# Redesigning a nanobody against a DUF1653 domain-containing protein

The target was a DUF1653 domain-containing protein: MSLQRGIYQHYKGNLYQVFSVAKHSETEEELVVYQCLYGDYSTWVRPLEMFTETLKMADGSIVPRFKLIQST

The starting binder was a nanobody, numbered sequentially along its chain: EVQLVESGGGVVQPGGSLRLSCAASGFTFHKYNLYWYRQAAGIERELIASILPNGMLIYVKSVKGRFTISRDNSENTMYLQMNSLRAEDTGLYYCATMKVKGNEDGPNQHWGQGTLVTVSS

Here is the predicted structure of the unmutated complex.
Amino acid sequence: MSLQRGIYQHYKGNLYQVFSVAKHSETEEELVVYQCLYGDYSTWVRPLEMFTETLKMADGSIVPRFKLIQST
Amino acid sequence: EVQLVESGGGVVQPGGSLRLSCAASGFTFHKYNLYWYRQAAGIERELIASILPNGMLIYVKSVKGRFTISRDNSENTMYLQMNSLRAEDTGLYYCATMKVKGNEDGPNQHWGQGTLVTVSS
Repeated sequence: MSLQRGIYQHYKGNLYQVFSVAKHSETEEELVVYQCLYGDYSTWVRPLEMFTETLKMADGSIVPRFKLIQST
Repeated sequence: EVQLVESGGGVVQPGGSLRLSCAASGFTFHKYNLYWYRQAAGIERELIASILPNGMLIYVKSVKGRFTISRDNSENTMYLQMNSLRAEDTGLYYCATMKVKGNEDGPNQHWGQGTLVTVSS
């Protein structure tokens, strides 16, 4: 499954730029490579399944953990 | 303390224009992301545009090409120029900023009180 590159918003409001999905050389796990667009602008990785998951909020609504805002 | 005050809302006809302002104080204005959100009745507040410290502009699809975000660092003021307004643009418009350090979940978002935009036919 490919992930659209672009600007995503975490459900708590922070913005992130997704550059690519990489594969871990030892485990072959797919990892999303993304940059925080706030604070120190550091670059991080997160398993694809965790990046693309949905969450059940306290009011019962279902939202994506990261929502695509603008593709690049 | 962080303060954000929106202004410029009003009633306009479809196809019209409005310019919203967000006067800011209590933080280093040029250092932080600035956001415009809107909230229509019965809907969660949604991001519509953002301007980053490096000048990067972000727009959701529904407003891209019609709205222009900008800021004046010398006046500590952010603007939203809204053209070609549609009925679905009706709602409360909020400006916001986020003061966080590092890669933290849970933003320290600061909001204004909102300015009402009504687009009626």

All structures and binding outcomes here were predicted by computer, not measured.

## 1. Met98→Leu and Asn103→Ile

Both replacements lay in the binder's third recognition loop, CDR3. The starting nanobody, serving as parent, could not be placed reliably on the target, so its contacts were unknown. The mutant was predicted to bind much as the parent did, and was not kept. Leu98 rested against target Gly13 and Asn14, while Ile103 found no lasting partner.

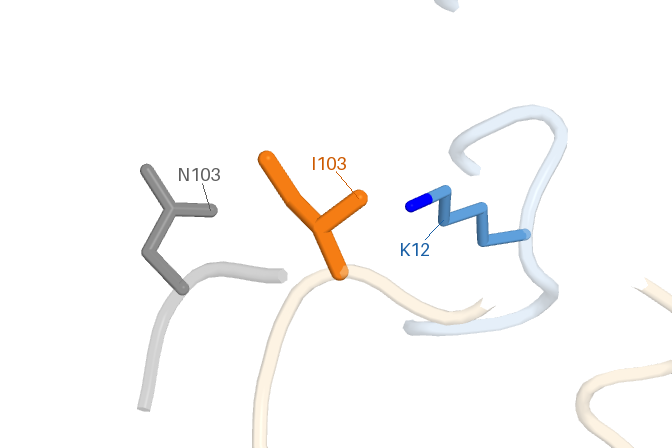
Asn103→Ile near target Lys12, with the old binder laid onto the new pose, the old side chain gray, the new orange and the target blue. In every panel, a dashed line is a polar contact in that particular model; the text goes by what most predictions agree on, which may be fewer bonds.

## 2. Met98→Asn and Pro107→His

Polar side chains replaced two nonpolar CDR3 residues. Relative to the parent, the pair was likely neutral for binding. Asn98 hydrogen-bonded to target Asn14 and His107 lay against target Lys12, but these contacts brought no evident advantage, and the parent stayed.

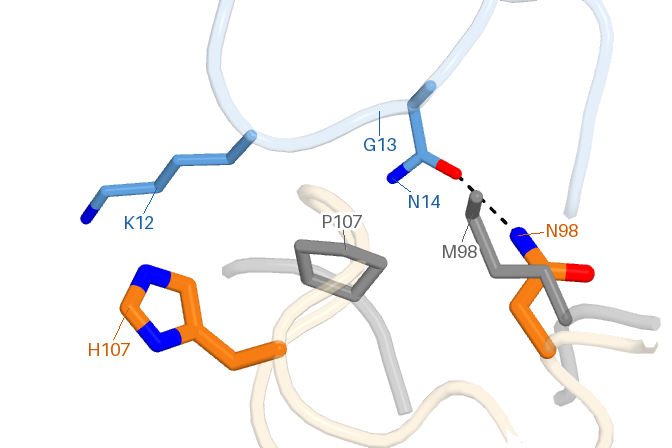
Pro107→His and Met98→Asn beside target Lys12, Gly13 and Asn14.

## 3. Met56→Ile and Pro107→Gln

This design put a branched side chain in CDR2 and removed the CDR3 proline. The replacements seemed to leave predicted affinity where it was. Neither new residue could be located reliably against the target, and neither was retained.

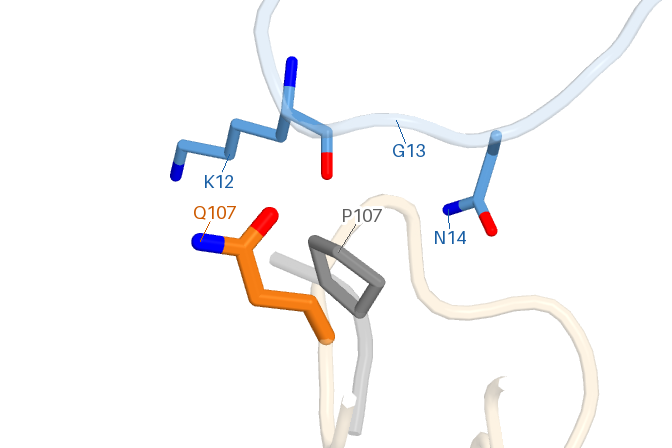
Pro107→Gln near target Lys12, Gly13 and Asn14.

## 4. Ile58→Trp and Tyr59→Asn

One CDR2 residue grew while its neighbour lost an aromatic ring. Following these replacements, the modelled complex showed impaired binding, and the design was dropped. Its placement remained uncertain, so no contact explained the loss.

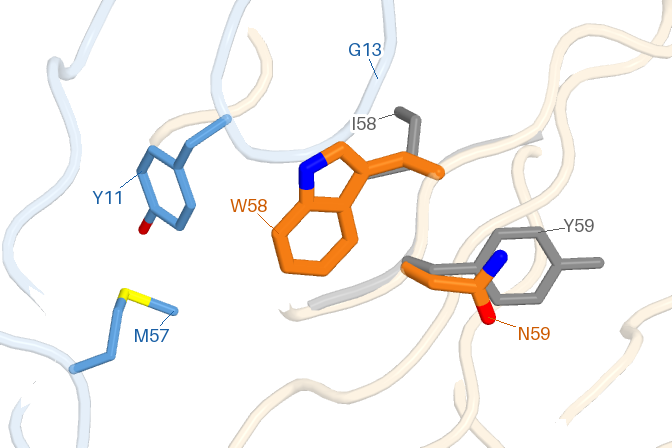
Ile58→Trp and Tyr59→Asn with target Tyr11, Gly13 and Met57, the old binder laid onto the new pose.

## 5. Met98→Thr and Asp105→Gln

These replacements shortened one CDR3 side chain and removed the charge of another. The variant was computed to bind about as well as the parent, which was retained. Again, no dependable binding geometry emerged.

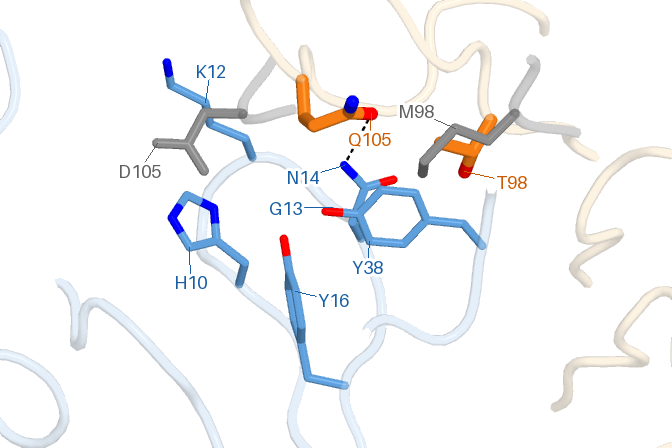
Asp105→Gln and Met98→Thr with target His10, Lys12, Asn14 and Tyr38.

## 6. Gly102→Pro and Gly106→Asp

Two CDR3 glycines gave way to less flexible residues. The pair was expected to weaken binding and was discarded. Restricting the loop may have hurt, but there was no trustworthy pose to support that reading.

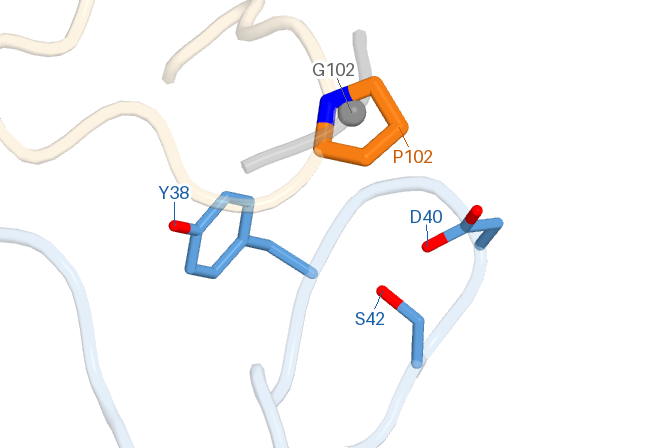
Gly102→Pro near target Tyr38, Asp40 and Ser42.

## 7. Glu104→Ser and Pro107→Gly

CDR3 exchanged an acid and a rigid proline, neither with known contacts, for small residues. The mutant was predicted to bind more avidly and became the parent.

The backbone of Ser104 hydrogen-bonded to target Asn14 and Tyr38, while Gly107 grazed target Lys12. A slimmer, more pliable loop may have brought its main chain within bonding distance, although neither replacement could be credited alone.

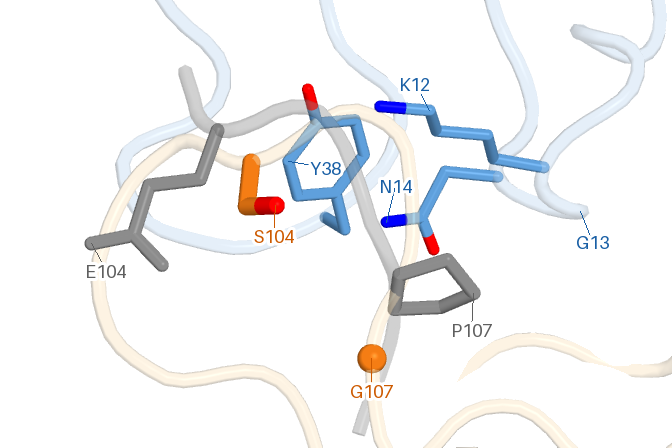
Glu104→Ser and Pro107→Gly with target Lys12, Gly13, Asn14 and Tyr38.

## 8. Asn103→Thr and Ser104→Trp

In the parent's CDR3, Asn103 hydrogen-bonded to target Ser42, and the Ser104 backbone to target Asn14 and Tyr38. Replacing both was likely neutral for predicted binding, so the parent stayed.

Thr103 held no stable contact, and Trp104 only brushed the serine's former partners. Meanwhile, binder Tyr35 bonded to the backbone of target Gly13 and binder Met98 met target Asn14, perhaps offsetting the losses.

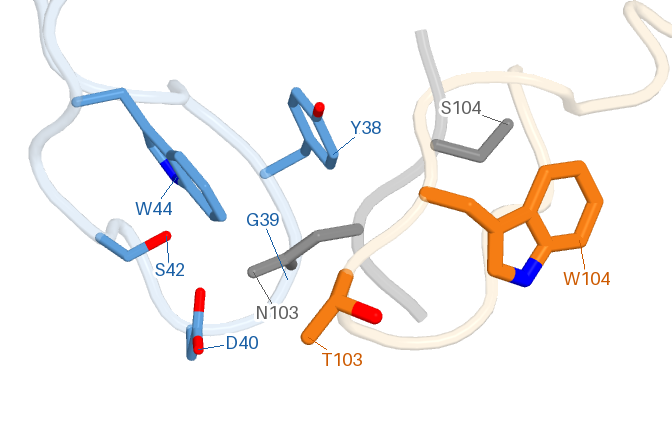
Ser104→Trp and Asn103→Thr near target Tyr38, Asp40, Ser42 and Trp44.

## 9. Asn54→Trp and Ser104→Leu

Hydrophobic residues replaced CDR2 Asn54, which skimmed target Tyr41, and CDR3 Ser104, with its backbone bonds. Predicted affinity came out lower, and the design was set aside. Its pose was no longer well defined. Because tryptophan had been tolerated at binder position 104, bulk there was not a sufficient explanation.

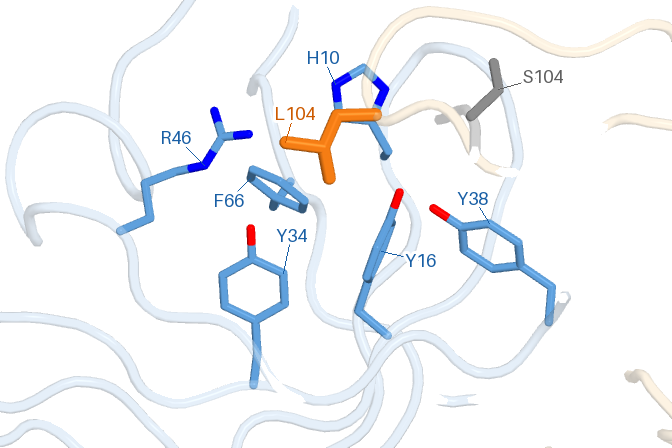
Ser104→Leu near target His10, Tyr16, Tyr38 and Arg46, with the variant laid onto the earlier design's pose.

## 10. Met98→Val

Met98, at the base of CDR3, rested against target Gly13. Following this single replacement, the modelled complex showed improved binding, and the design became the parent.

Val98 kept that contact. Binder Tyr35 gained a hydrogen bond to the target Gly13 backbone, and binder Gln109 settled against target Lys12. Binder Glu44 no longer sat near the like-charged target Asp59, though the backbones of binder Ser104 and Asp105 lost their bonds to target Asn14. The compact valine probably helped by letting the surrounding interface reseat.

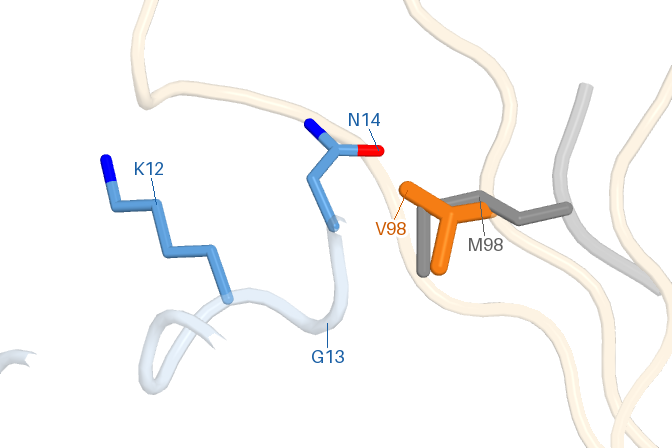
Met98→Val beside target Lys12, Gly13 and Asn14.

## 11. Ser104→Trp, Gly107→Glu and Gln109→Lys

In CDR3, the Ser104 backbone now bonded to target Tyr16 and Tyr38, Gly107 grazed target Lys12 and Asn14, and Gln109 lay against target Lys12 and Gly13. The variant was computed to bind far worse and was rejected.

No reliable pose survived. Crowding in the loop, or a new positive charge near target Lys12, may have contributed.

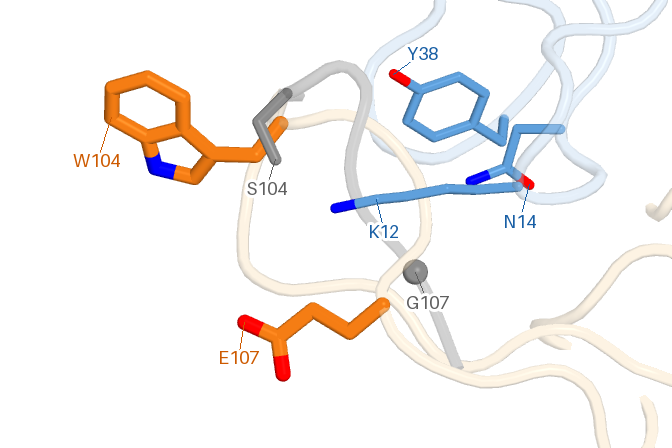
Ser104→Trp and Gly107→Glu with target Lys12, Asn14 and Tyr38.

## 12. Val98→Pro, Gly102→Lys and Gln109→Met

Among these CDR3 residues, Val98 contacted target Gly13, Gly102 brushed target Tyr38, and Gln109 spanned target Lys12 and Gly13. The replacements were expected to leave binding about as it was, and were not carried forward.

Pro98 covered target Gly13 and Asn14, Met109 kept the Gly13 contact, and binder Tyr35 also pressed on that glycine. Lys102 stayed peripheral. Preserved packing around target Gly13 may explain the tolerance.

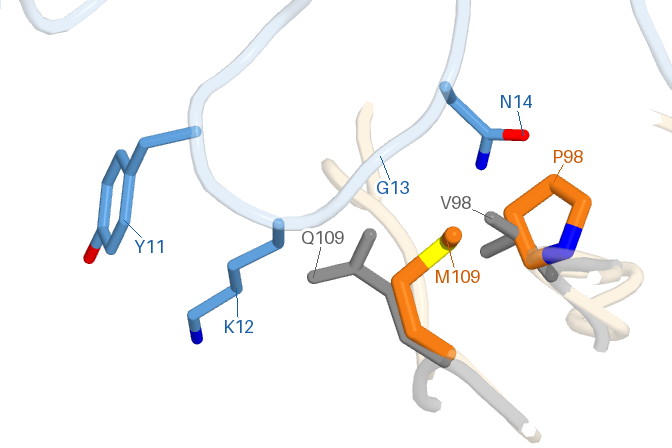
Val98→Pro and Gln109→Met with target Tyr11, Lys12, Gly13 and Asn14.

## 13. Pro53→Leu and Gly107→Asp

CDR2 Pro53 lightly touched target Tyr41, as CDR3 Gly107 did target Lys12 and Asn14. The mutant was predicted to bind less avidly than the parent and was dropped.

Both new side chains made only glancing contacts. Despite gains at target His10 and Asn14, binder Ser104 and Tyr59 lost backbone bonds to target Tyr38 and Gln70, respectively, and binder Met56 left target Ile7. The larger residues may have nudged the binder into a poorer fit.

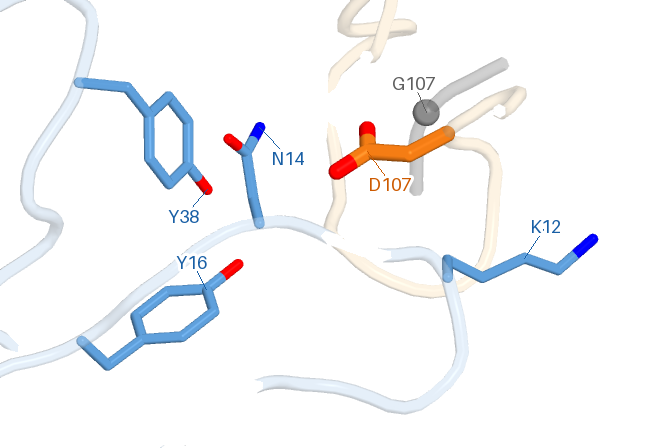
Gly107→Asp near target Lys12, Asn14, Tyr16 and Tyr38.

## 14. Gly102→Ala and Gly107→Tyr

Both CDR3 glycines made faint contacts, Gly102 with target Tyr38 and Gly107 with target Lys12 and Asn14. Replacing them was likely detrimental to predicted binding, so the parent stayed.

Tyr107 lay against target His10, Lys12 and Asn14 and hydrogen-bonded to Tyr16, while Ala102 had no regular partner. However, the binder's Ser104 backbone let go of target Tyr38, suggesting that the added contacts came at the expense of loop shape.

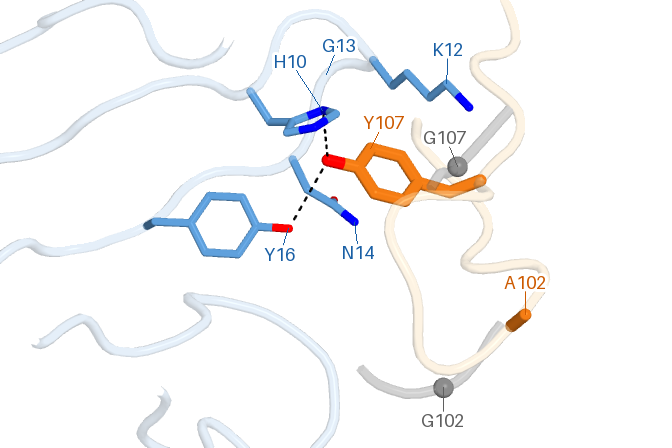
Gly107→Tyr and Gly102→Ala with target His10, Lys12, Asn14 and Tyr16.

## 15. Pro53→Val and Val100→Thr

CDR2 Pro53 skimmed target Tyr41, and CDR3 Val100 leaned on target Tyr38. The replacements appeared to leave predicted affinity higher, and this design became the parent.

Threonine resembles valine in shape but carries a hydroxyl, and Thr100 kept the Tyr38 packing while hydrogen-bonding to target Asn14. Val53 still only skimmed Tyr41. The new bond plausibly outweighed the lost contacts of binder Met56 with target Ile7 and binder Tyr59 with target Gln70, though the replacements were not tested separately.

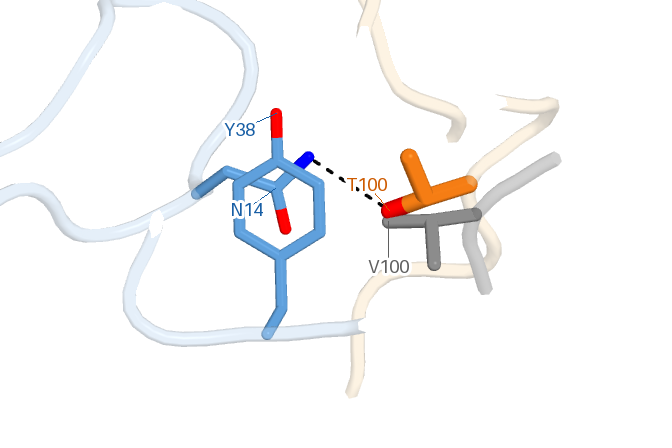
Val100→Thr beside target Asn14 and Tyr38.

## 16. Tyr35→Met and Gly107→Trp

CDR1 Tyr35 bonded to the target Gly13 backbone and rested on target Leu15, while CDR3 Gly107 still grazed target Lys12 and Asn14. Following the replacements, the modelled complex showed impaired binding, and neither was kept.

Met35 reached Leu15 but lacked the bonding hydroxyl. Trp107 spread across target His10, Lys12, Asn14, Tyr16 and Tyr38, and the CDR2 contacts with target Ile7 and Gln70 returned. Yet binder Asp105 lost its backbone bond to target His10 and its salt bridge with target Arg46. Broader packing apparently could not replace these polar links.

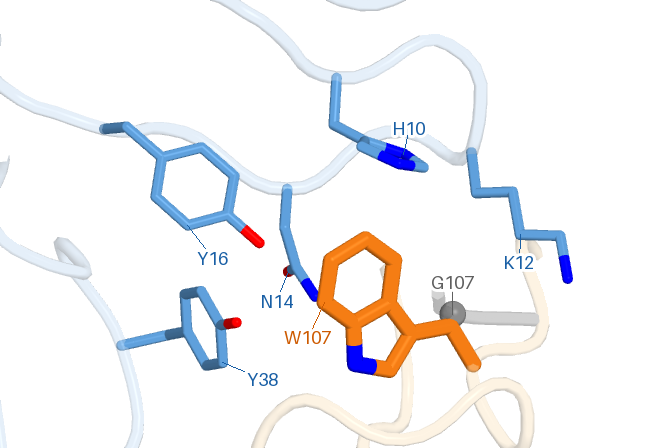
Gly107→Trp with target His10, Lys12, Asn14, Tyr16 and Tyr38.

## 17. Asn33→Ser, Tyr35→Thr and Gly102→Arg

In CDR1, Asn33 bonded to the backbone of target Leu37, and Tyr35 engaged target Gly13 and Leu15. CDR3 Gly102 brushed target Tyr38. The variant was computed to bind worse and was discarded.

Ser33 scarcely reached Leu37, and neither Thr35 nor Arg102 held a contact. Elsewhere, binder Leu47 shifted from target Ile69 to Leu15, binder Gly106 gained a main-chain bond with target Asn14, and binder Gln109 left target Lys12. The shorter CDR1 side chains probably could not span the gap to the target's backbone.

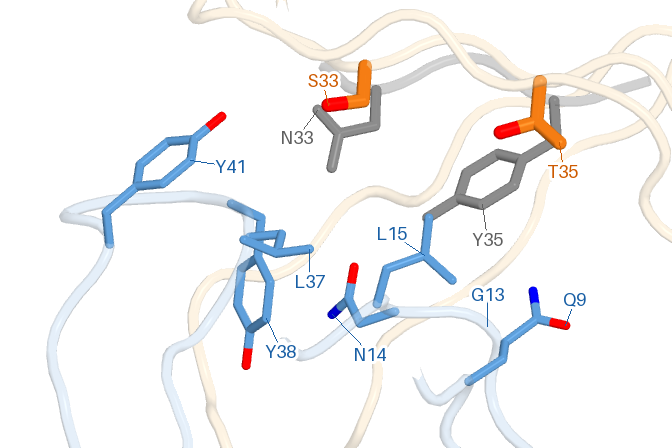
Tyr35→Thr and Asn33→Ser with target Gly13, Asn14, Leu15 and Leu37.

## 18. Leu57→Ala, Asp105→Glu and Gly106→Asp

CDR2 Leu57 had no lasting partner. In CDR3, Asp105 engaged target His10 and Arg46, and the Gly106 backbone bonded to target Asn14. The replacements were expected to improve binding and were kept.

Glu105 preserved the Arg46 salt bridge and both packed against and hydrogen-bonded to His10. Ala57 and Asp106 merely grazed target Gln70 and Lys12, respectively. Binder Ile58 and Tyr59 engaged target Gln70, and binder Asn103 bonded to the target Asp40 backbone, although binder Asn54 lost its packing against target Tyr41. A longer acid and a trimmed CDR2 may have seated both loops better, but their contributions were not isolated.

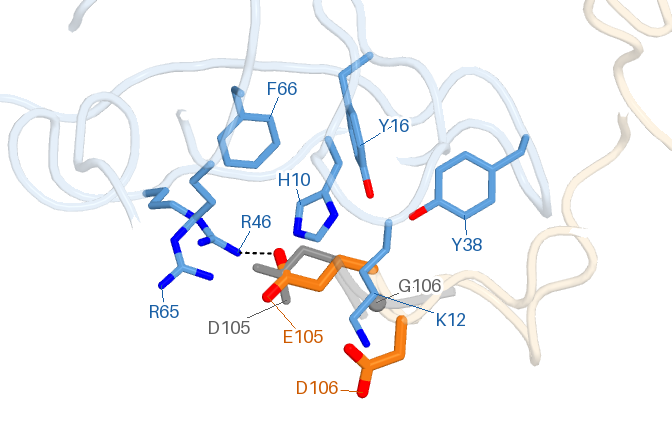
Asp105→Glu and Gly106→Asp with target His10, Lys12, Tyr38 and Arg46.

## What this target wants from a binder

Design 18 was the best overall, with far better predicted binding than the start and a moderately confident interface. It carried Pro53→Val, Leu57→Ala, Met98→Val, Val100→Thr, Glu104→Ser, Asp105→Glu, Gly106→Asp and Pro107→Gly.

Its sequence was: EVQLVESGGGVVQPGGSLRLSCAASGFTFHKYNLYWYRQAAGIERELIASILVNGMAIYVKSVKGRFTISRDNSENTMYLQMNSLRAEDTGLYYCATVKTKGNSEDGNQHWGQGTLVTVSS

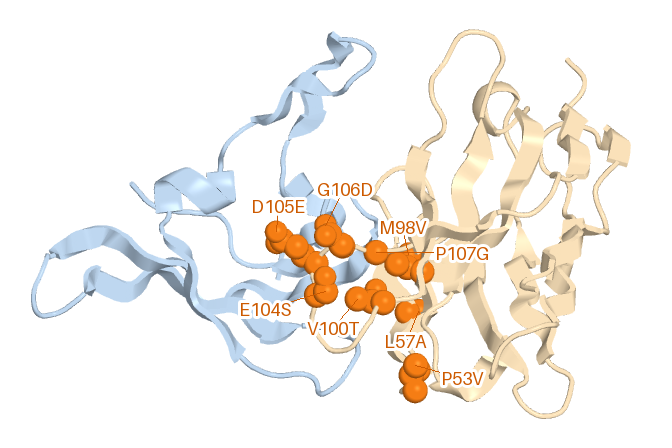
The final complex, with the target pale blue, the binder pale orange and side chains that differ from the start as orange spheres.

The predictions favored a CDR3 combining compact residues with well-placed polar groups. Valine at binder position 98, against target Gly13, was the only replacement shown to help alone. The favored loop also had a small hydroxyl-bearing residue at 100 for target Asn14 and Tyr38, an amide at 103 for target Asp40, a backbone at 104 within reach of target Tyr38, an acid at 105 for target His10 and Arg46, and an uncharged side chain at 109 beside target Lys12 and Gly13.

Outside CDR3, the predictions favored Asn33 and Tyr35, long enough to hydrogen-bond to the target's backbone. Hydrophobic binder residues Leu47, Leu52 and Ile58 met target Ile69, Leu37 and Ile7, respectively, while binder Tyr37 bonded to target Gln9 and the binder's Tyr59 backbone to target Gln70.

The predictions disfavored designs that shortened the CDR1 contact residues, replaced binder Ile58 and Tyr59 together, or exchanged binder Gly107 for an acidic or aromatic residue, although each involved several replacements. They generally favored preserving hydrogen bonds and the salt bridge over adding bulk to touch more of the target.